Client: How does a binder grip a surface where a row of glutamates runs beside hydrophobic patches? My target is steroid delta-isomerase.

Its sequence is: MPSRDEICSVIESYVKHLSNHEVDQLVSLFAADAVQHEPLGMNTYRGIEEIREFDTECAKVEFSVTRYSPITVFGRYAATQLRIQREGMREFLATDLFEFDDECRIVSLSVVIDIEAHADQAGSR

My starting minibinder, 67 residues long, is: NEALDRLDREVDAGFDTKREELTRLTRAADPDDLDAQRAILTAWSEALGAYLAGKRRVRELRAAEAQ

Structure prediction before any mutation:
């Protein structure tokens, strides 16, 4: 069973490697049979090979990512919000829902993307 | 397998073309035009999904050929 500290450490690494386009290090955080729903309701990438291909194509696009909200943790599950910035696009938020295995590898990631969500607007509620 | 190699290259080339198009549209879009911004996000998501589906199909066909 992964600890809260291990989960938070992996999520911080995820955000760092995603924002820095460090594909090999990003993929290393996932279990071999992991599933990524990005965005949830549109696309599903199954297994580390597809996740690597997705991350490789994302790394060809200029964007940056920072963690926007605290990390919530319950058991092997966690969620946080990320802020995405890309030249030419309106800044937007994503909500990431993670599930981890006993070795604290990501086995499931679901991403909800919202172009209308904004830090100033969310902060007022 | 020459046919599978060609299909694989076609999948890659198709997405390279789409990525160039979407990058150009993204840079030209008005950040305050919410409908355009939503359409751009959707188009990127659809293009990436289609690309990865194509790559998966090639891998499946290669695996079947190797058996």
């Amino acid at each position: 069973m992964p600890s809260r500290d291990e989960i938070c450490s992996v999520i911080e690494s995820y955000v760092k490697h995603l924002s820095n386009h460090e594909v090999d290090q990003l993929v290393s955080l996932f279990a071999a049979d992991a599933v990524q729903h990005e965005p949830l309701g549109m696309n599903t990438y199954r297994g580390i090979e597809e996740i690597r291909e997705f991350d490789t194509e994302c790394a060809k696009v200029e964007f940056s990512v920072t963690r926007y909200s605290p990390i919530t943790v319950f058991g092997r599950y966690a969620a946080t919000q990320l802020r995405i910035q890309r030249e030419g696009m309106r800044e937007f938020l994503a909500t990431d829902l993670f599930e981890f295995d006993d070795e604290c590898r990501i086995v499931s990631l679901s991403v909800v993307i919202d172009i209308e969500a904004h830090a100033d607007q969310a902060g007022s509620r | 397998n020459e046919a599978l190699d060609r299909l694989d290259r076609e999948v890659d080339a198709g997405f390279d073309t789409k990525r160039e198009e979407l990058t150009r549209l993204t840079r030209a879009a008005d950040p305050d035009d919410l409908d355009a911004q939503r359409a751009i996000l959707t188009a990127w998501s659809e293009a990436l999904g289609a690309y990865l589906a194509g790559k998966r199909r090639v891998r499946e066909l290669r695996a079947a050929e190797a058996q």

Consultant: It has to cover the nonpolar surface while accommodating the neighboring charges. The structures and binding effects here are a model's plausible guesses, not measurements.

Client: What does A29H/R59K do in the first trial?

Consultant: It underperforms the start in silico. Binder His29 gains contact with target Met89, but Lys59 pairs only with target Glu49, whereas arginine also bridges Glu50 and Glu53. Losing arginine's broad charged group may be the cost.

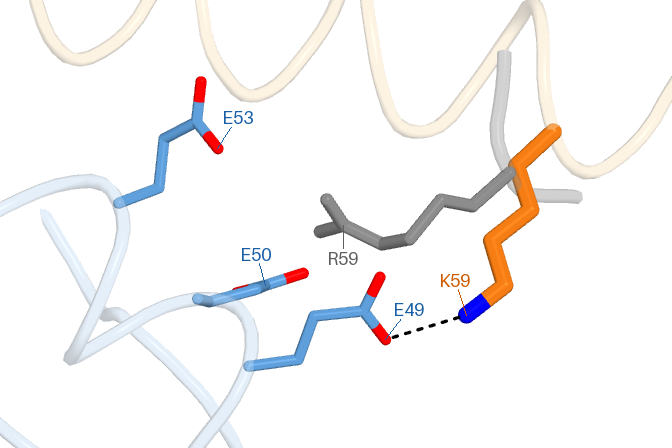
R59K beside target Glu49, Glu50 and Glu53, with the old side chain gray, the new one orange and target residues blue. These views use one predicted model apiece and draw its polar contacts as dashes; a bond that most other predictions lack is treated as absent in the text.

Client: And W44E/G49Q?

Consultant: Predicted binding is weaker. Binder Trp44 lies against target Val61 and Arg86, while glutamate offers only a salt bridge to Arg86. Binder Gln49 hydrogen-bonds to the target's Met42 backbone, but these polar gains apparently cannot replace the lost packing.

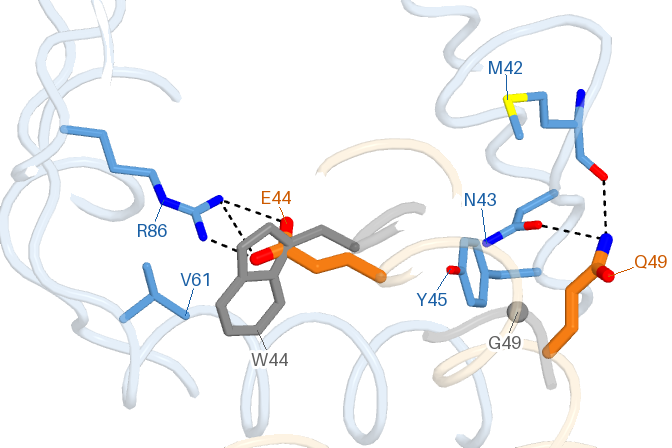
W44E/G49Q near target Met42, Val61 and Arg86.

Client: How about L34R/S45L?

Consultant: The prediction is about unchanged, so the start remains the incumbent. Binder Arg34 gives up target Arg90 and forms a salt bridge with Glu116. Binder Leu45 keeps target Pro39 and the backbone hydrogen bond with Asn43, but loses Met42.

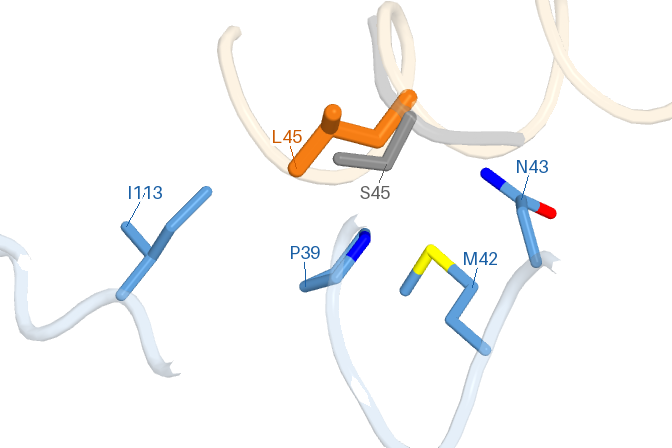
S45L near target Pro39, Met42 and Asn43.

Client: What comes of L41F/L52V?

Consultant: It outperforms the start by far in silico and becomes the incumbent. On the binder's second helix, Phe41 keeps target Phe92 and Ile113, leaves Met89 and adds Pro39 and Ile115. Binder Val52 keeps target Tyr45 and trades Glu53 for Glu50 and Phe54. A broad ring and a compact branch plausibly fit these patches better, though neither substitution can be credited alone.

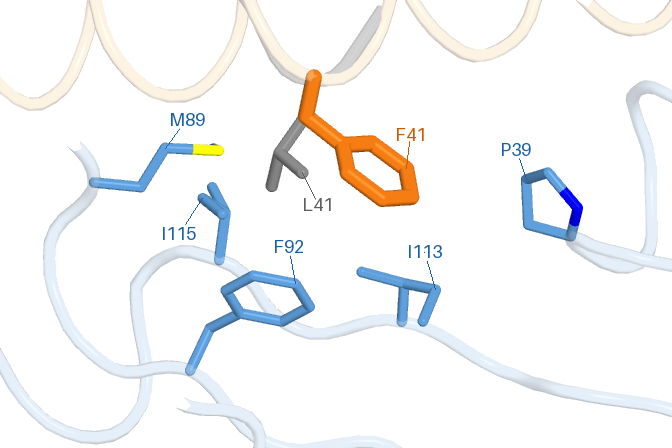
L41F among target Pro39, Met89, Phe92, Ile113 and Ile115.

Client: On that background, what does T26N/Q37N do?

Consultant: The predicted effect is neutral. Binder Asn26 gains a hydrogen bond to the target's Glu87 backbone, while shortening binder Gln37 loses one to the target's Arg90 backbone. The changes may offset each other.

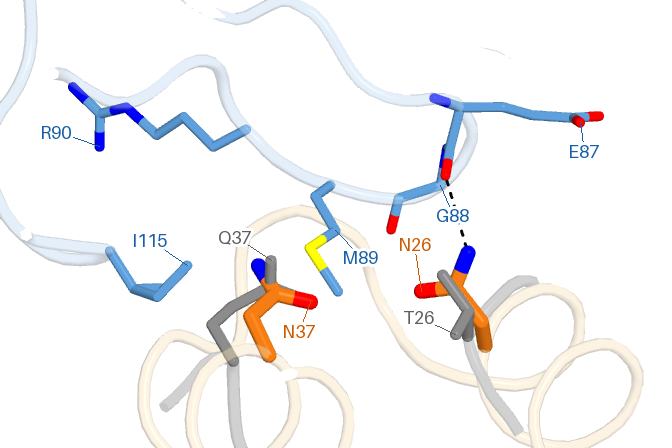
T26N/Q37N along the target loop from Glu87 to Arg90.

Client: And R38K/V52R?

Consultant: It ties with the incumbent in silico. Binder Lys38 preserves the salt bridge to target Glu116. Binder Arg52 loses target Phe54 but hydrogen-bonds to the Thr44 backbone, perhaps in compensation.

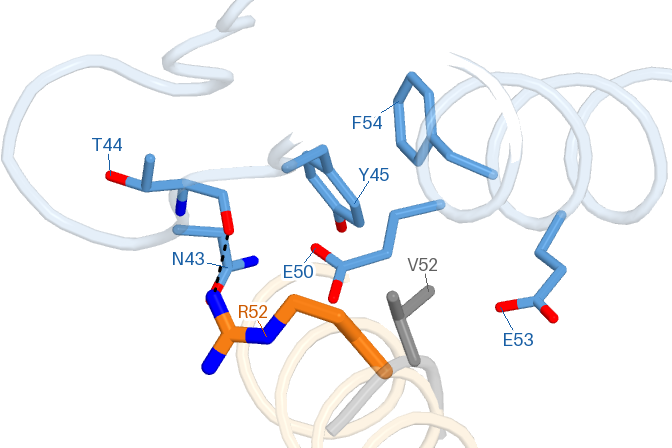
V52R near target Thr44, Tyr45, Glu50 and Phe54.

Client: What about L48F/K55I?

Consultant: Predicted binding stays similar. Binder Phe48 retains target Phe54 and Glu57 and adds Cys58, while Ile55 touches target Glu53 as lysine does. Binder Arg59 loses its bridge to target Glu50, possibly cancelling any gain.

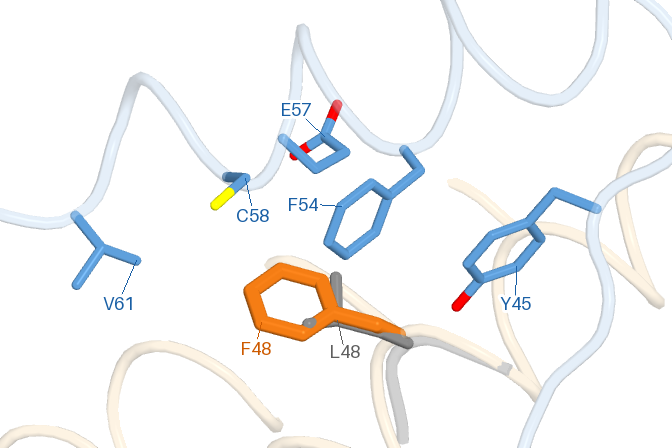
L48F beside target Phe54, Glu57 and Cys58.

Client: How does T26L/V52R fare?

Consultant: The predicted effect is negative. Binder Arg52 again loses target Phe54. Binder Leu26 adds target Arg86, while the hydrogen bond from binder Gln37 moves from the target's Arg90 backbone to Gly88. Since V52R also appears in a tie, the bulkier leucine may be unsettling this loop contact.

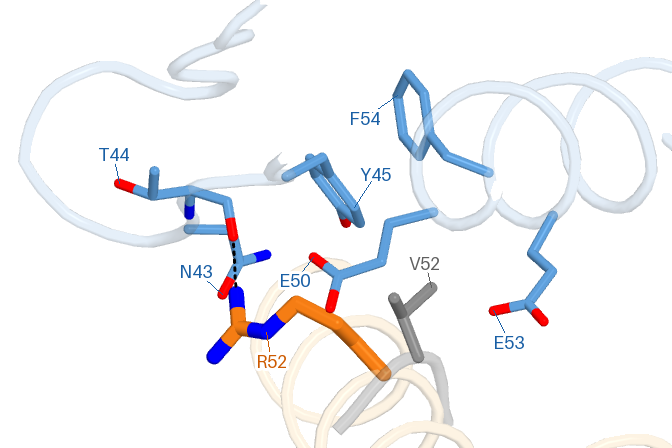
V52R with target Thr44, Tyr45 and Phe54.

Client: What happens with F15N/R19Y, on the first helix?

Consultant: Little changes in silico. Binder Asn15 hydrogen-bonds to target Glu57 instead of resting against it. Binder Tyr19 gives up a salt bridge to that glutamate, but removes a positive charge near target Lys60 and bonds to its backbone, apparently an even trade.

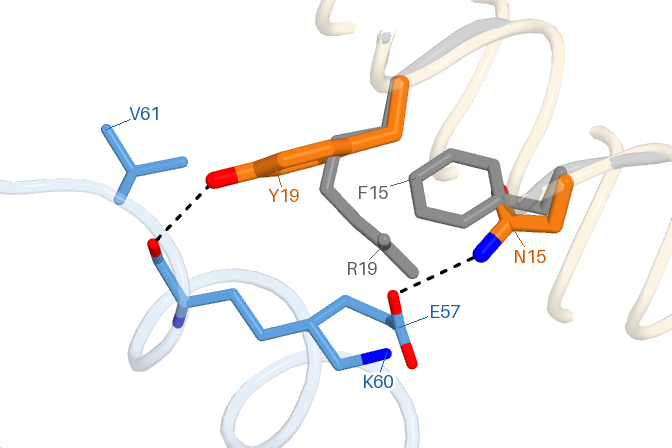
F15N/R19Y near target Glu57 and Lys60.

Client: And R38I/K55R?

Consultant: Predicted binding holds level. Binder Ile38 touches target Ile115 and Glu116 without the salt bridge, suggesting that this charge pair is dispensable. Binder Arg55 keeps the contact with target Glu53.

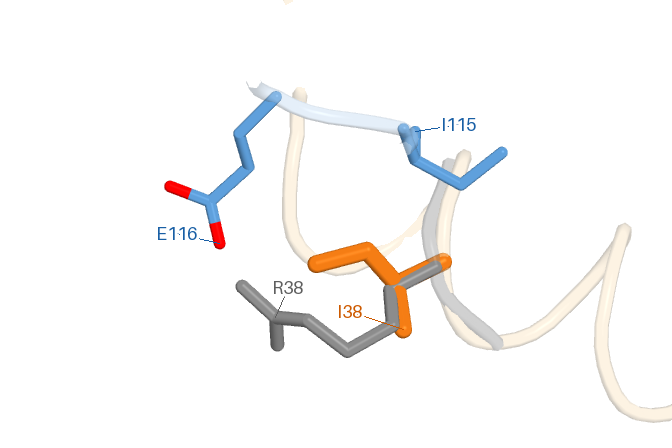
R38I beside target Ile115 and Glu116.

Client: What does V52E/R56H give?

Consultant: Much weaker predicted binding. Binder Glu52 loses target Phe54 and brings negative charge close to Glu50 and Glu53. Binder His56 replaces a salt bridge to target Glu50 with a hydrogen bond. More repulsion and less attraction at this acidic helix probably combine.

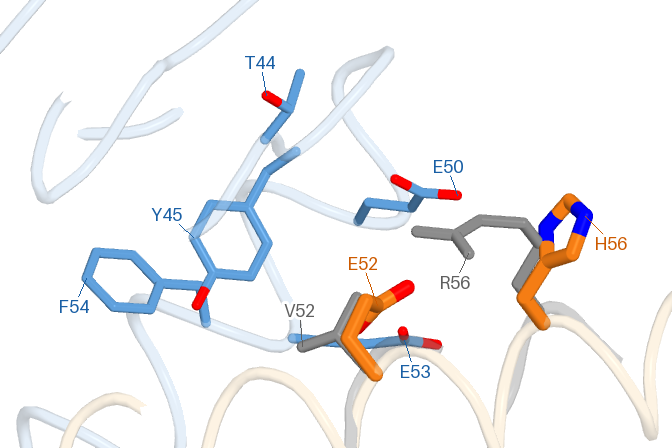
V52E/R56H near target Glu50, Glu53 and Phe54.

Client: How about F41L/V52F?

Consultant: It underperforms in silico. Back to leucine, binder position 41 loses target Pro39 and Ile113 and regains Met89. Binder Phe52 keeps valine's partners and adds target Glu53, but binder Lys55 and Arg59 lose hold of that glutamate. The ring seems better placed at 41 than at 52.

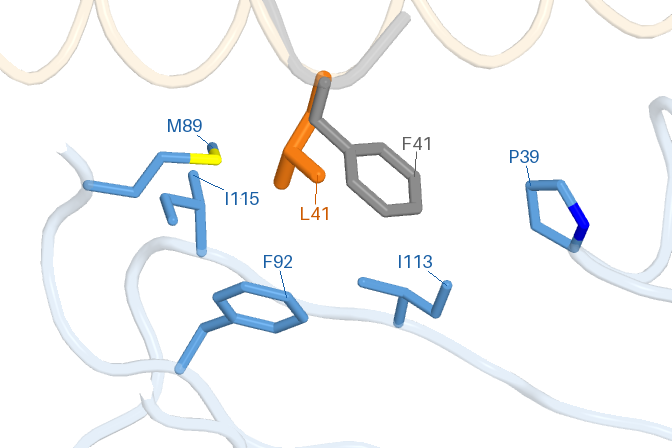
F41L among target Pro39, Met89, Phe92 and Ile113.

Client: And L48V/R56E?

Consultant: Its predicted effect is negative. The binder's shorter Val48 keeps target Phe54 but no longer reaches Glu57. Binder Glu56 exchanges a salt bridge for likely repulsion from target Glu49 and Glu50. Either substitution could contribute.

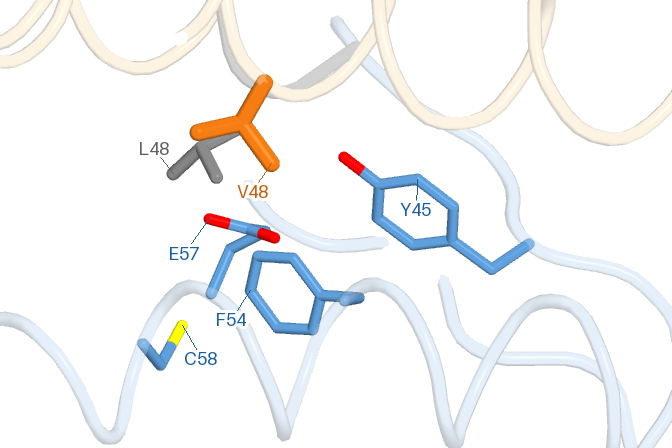
L48V beside target Phe54 and Glu57.

Client: What about L48I/V52R?

Consultant: It underperforms by a wide margin in silico. Binder Ile48 loses target Glu57, and Arg52 loses target Glu50 and Phe54, despite bonding to the Thr44 backbone. Arginine may be harder to accommodate with a beta-branched neighbor one helical turn away, though the contacts don't fully explain so large a drop.

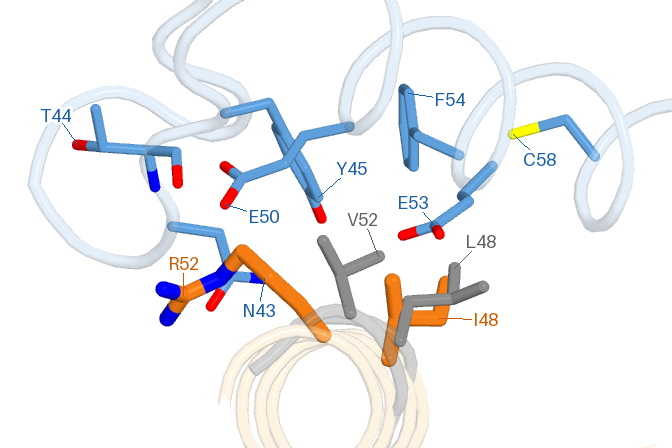
L48I/V52R near target Thr44, Tyr45, Glu50 and Phe54.

Client: How does F15M/T17R fare?

Consultant: Predicted binding is stronger, making this the new incumbent. Binder Met15 touches target Glu57 just as phenylalanine does, and binder Arg17 has no steady partner on the target. The contacts don't explain the gain. Extra positive charge might suit an acidic target, but that is conjecture.

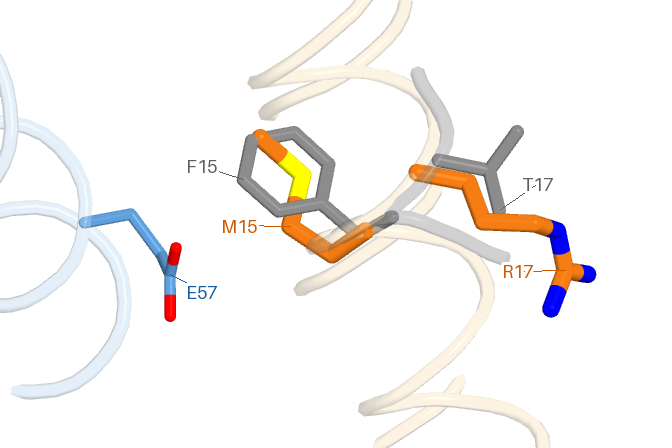
F15M/T17R with target Glu57.

Client: With those carried forward, what does P31S/D32Y do?

Consultant: It matches the incumbent in silico. In the binder's loop, Ser31 settles against target Met89 and Arg90, which proline only grazes. Binder Tyr32 rests on that arginine but forfeits aspartate's salt bridge, perhaps balancing the gain.

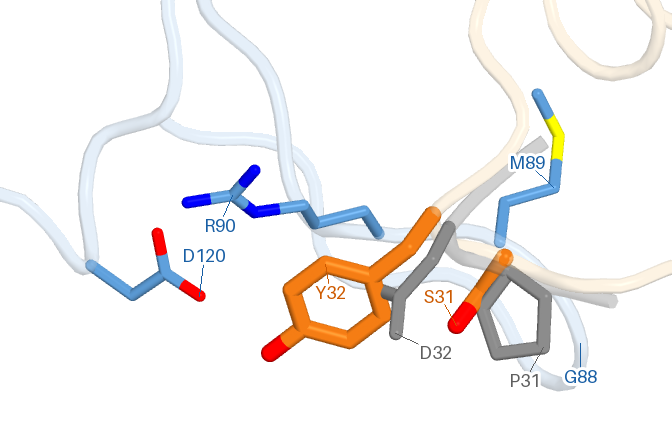
P31S/D32Y near target Met89 and Arg90.

Client: And R19D/Q37L?

Consultant: Binding is predicted to weaken. Binder Asp19 scarcely reaches target Lys60, which arginine lies against despite their like charges, and binder Leu37 loses target Met89. Binder Trp44 and Val52 also lose target Arg86 and Phe54, respectively, so lost packing may outweigh the relief from repulsion.

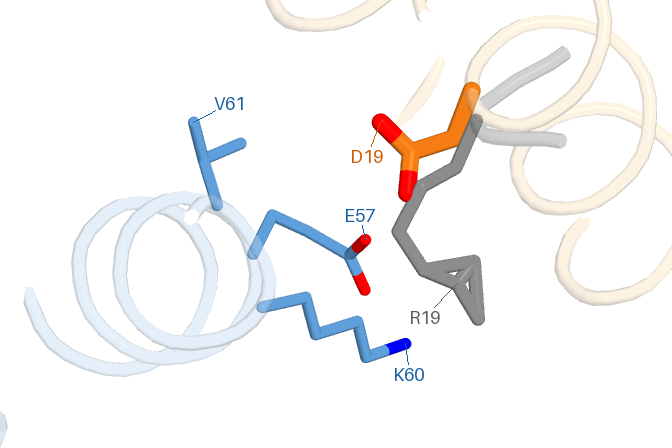
R19D near target Glu57, Lys60 and Val61.

Client: What about A29V/R38A?

Consultant: There is no appreciable predicted effect. Binder Val29, like alanine, only brushes target Gly88. Binder Ala38 keeps target Ile115 and drops the Glu116 salt bridge, which again looks optional.

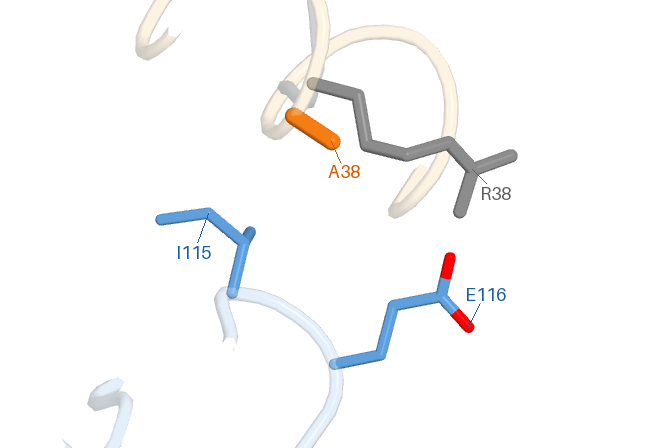
R38A beside target Ile115 and Glu116.

Client: Which design is best overall?

Consultant: The one carrying F15M/T17R/L41F/L52V. It far outperforms the start in silico, and its interface is confidently predicted.

Its sequence is: NEALDRLDREVDAGMDRKREELTRLTRAADPDDLDAQRAIFTAWSEALGAYVAGKRRVRELRAAEAQ

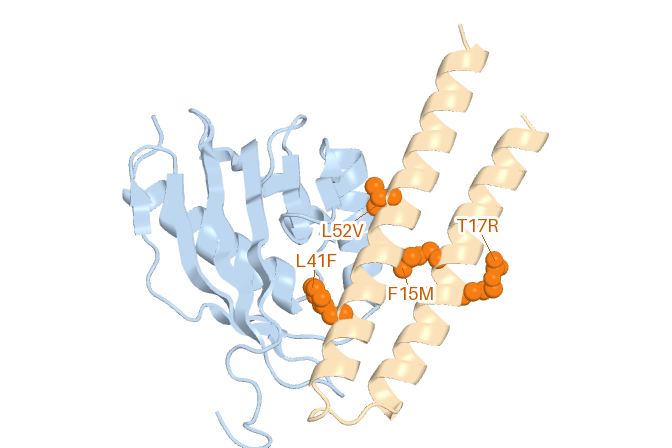
The whole final complex, with the target pale blue, the binder pale orange and the F15M/T17R/L41F/L52V side chains as orange spheres.

Client: So what does this target want from a binder?

Consultant: The predictions favor a hydrophobic stripe along the binder's second helix. Aromatic Phe41 covers target Pro39, Ile113 and Ile115, and Trp44 covers target Val61 and Arg86. Leucine or phenylalanine at binder position 48 spans target Phe54 and Glu57, while compact Val52 meets target Tyr45 and Phe54.

They also favor positive charge at the stripe's end, where binder Arg56 and Arg59 face the target's Glu49, Glu50 and Glu53 cluster. On the binder's first helix, Met15 and Arg17 are favored as a pair, for unclear reasons. Binder positions 31, 32, 38 and 55 look tolerant of change.

Because the substitutions come in pairs, the cautions are inferences. The predictions argue against acids at binder positions 19, 44, 52 and 56, beta-branched residues at 48, and shrinking the aromatic side chains at 41 and 44. Bulky residues at 52 look risky, and a new hydrogen bond or salt bridge should not be expected to repay lost hydrophobic packing automatically.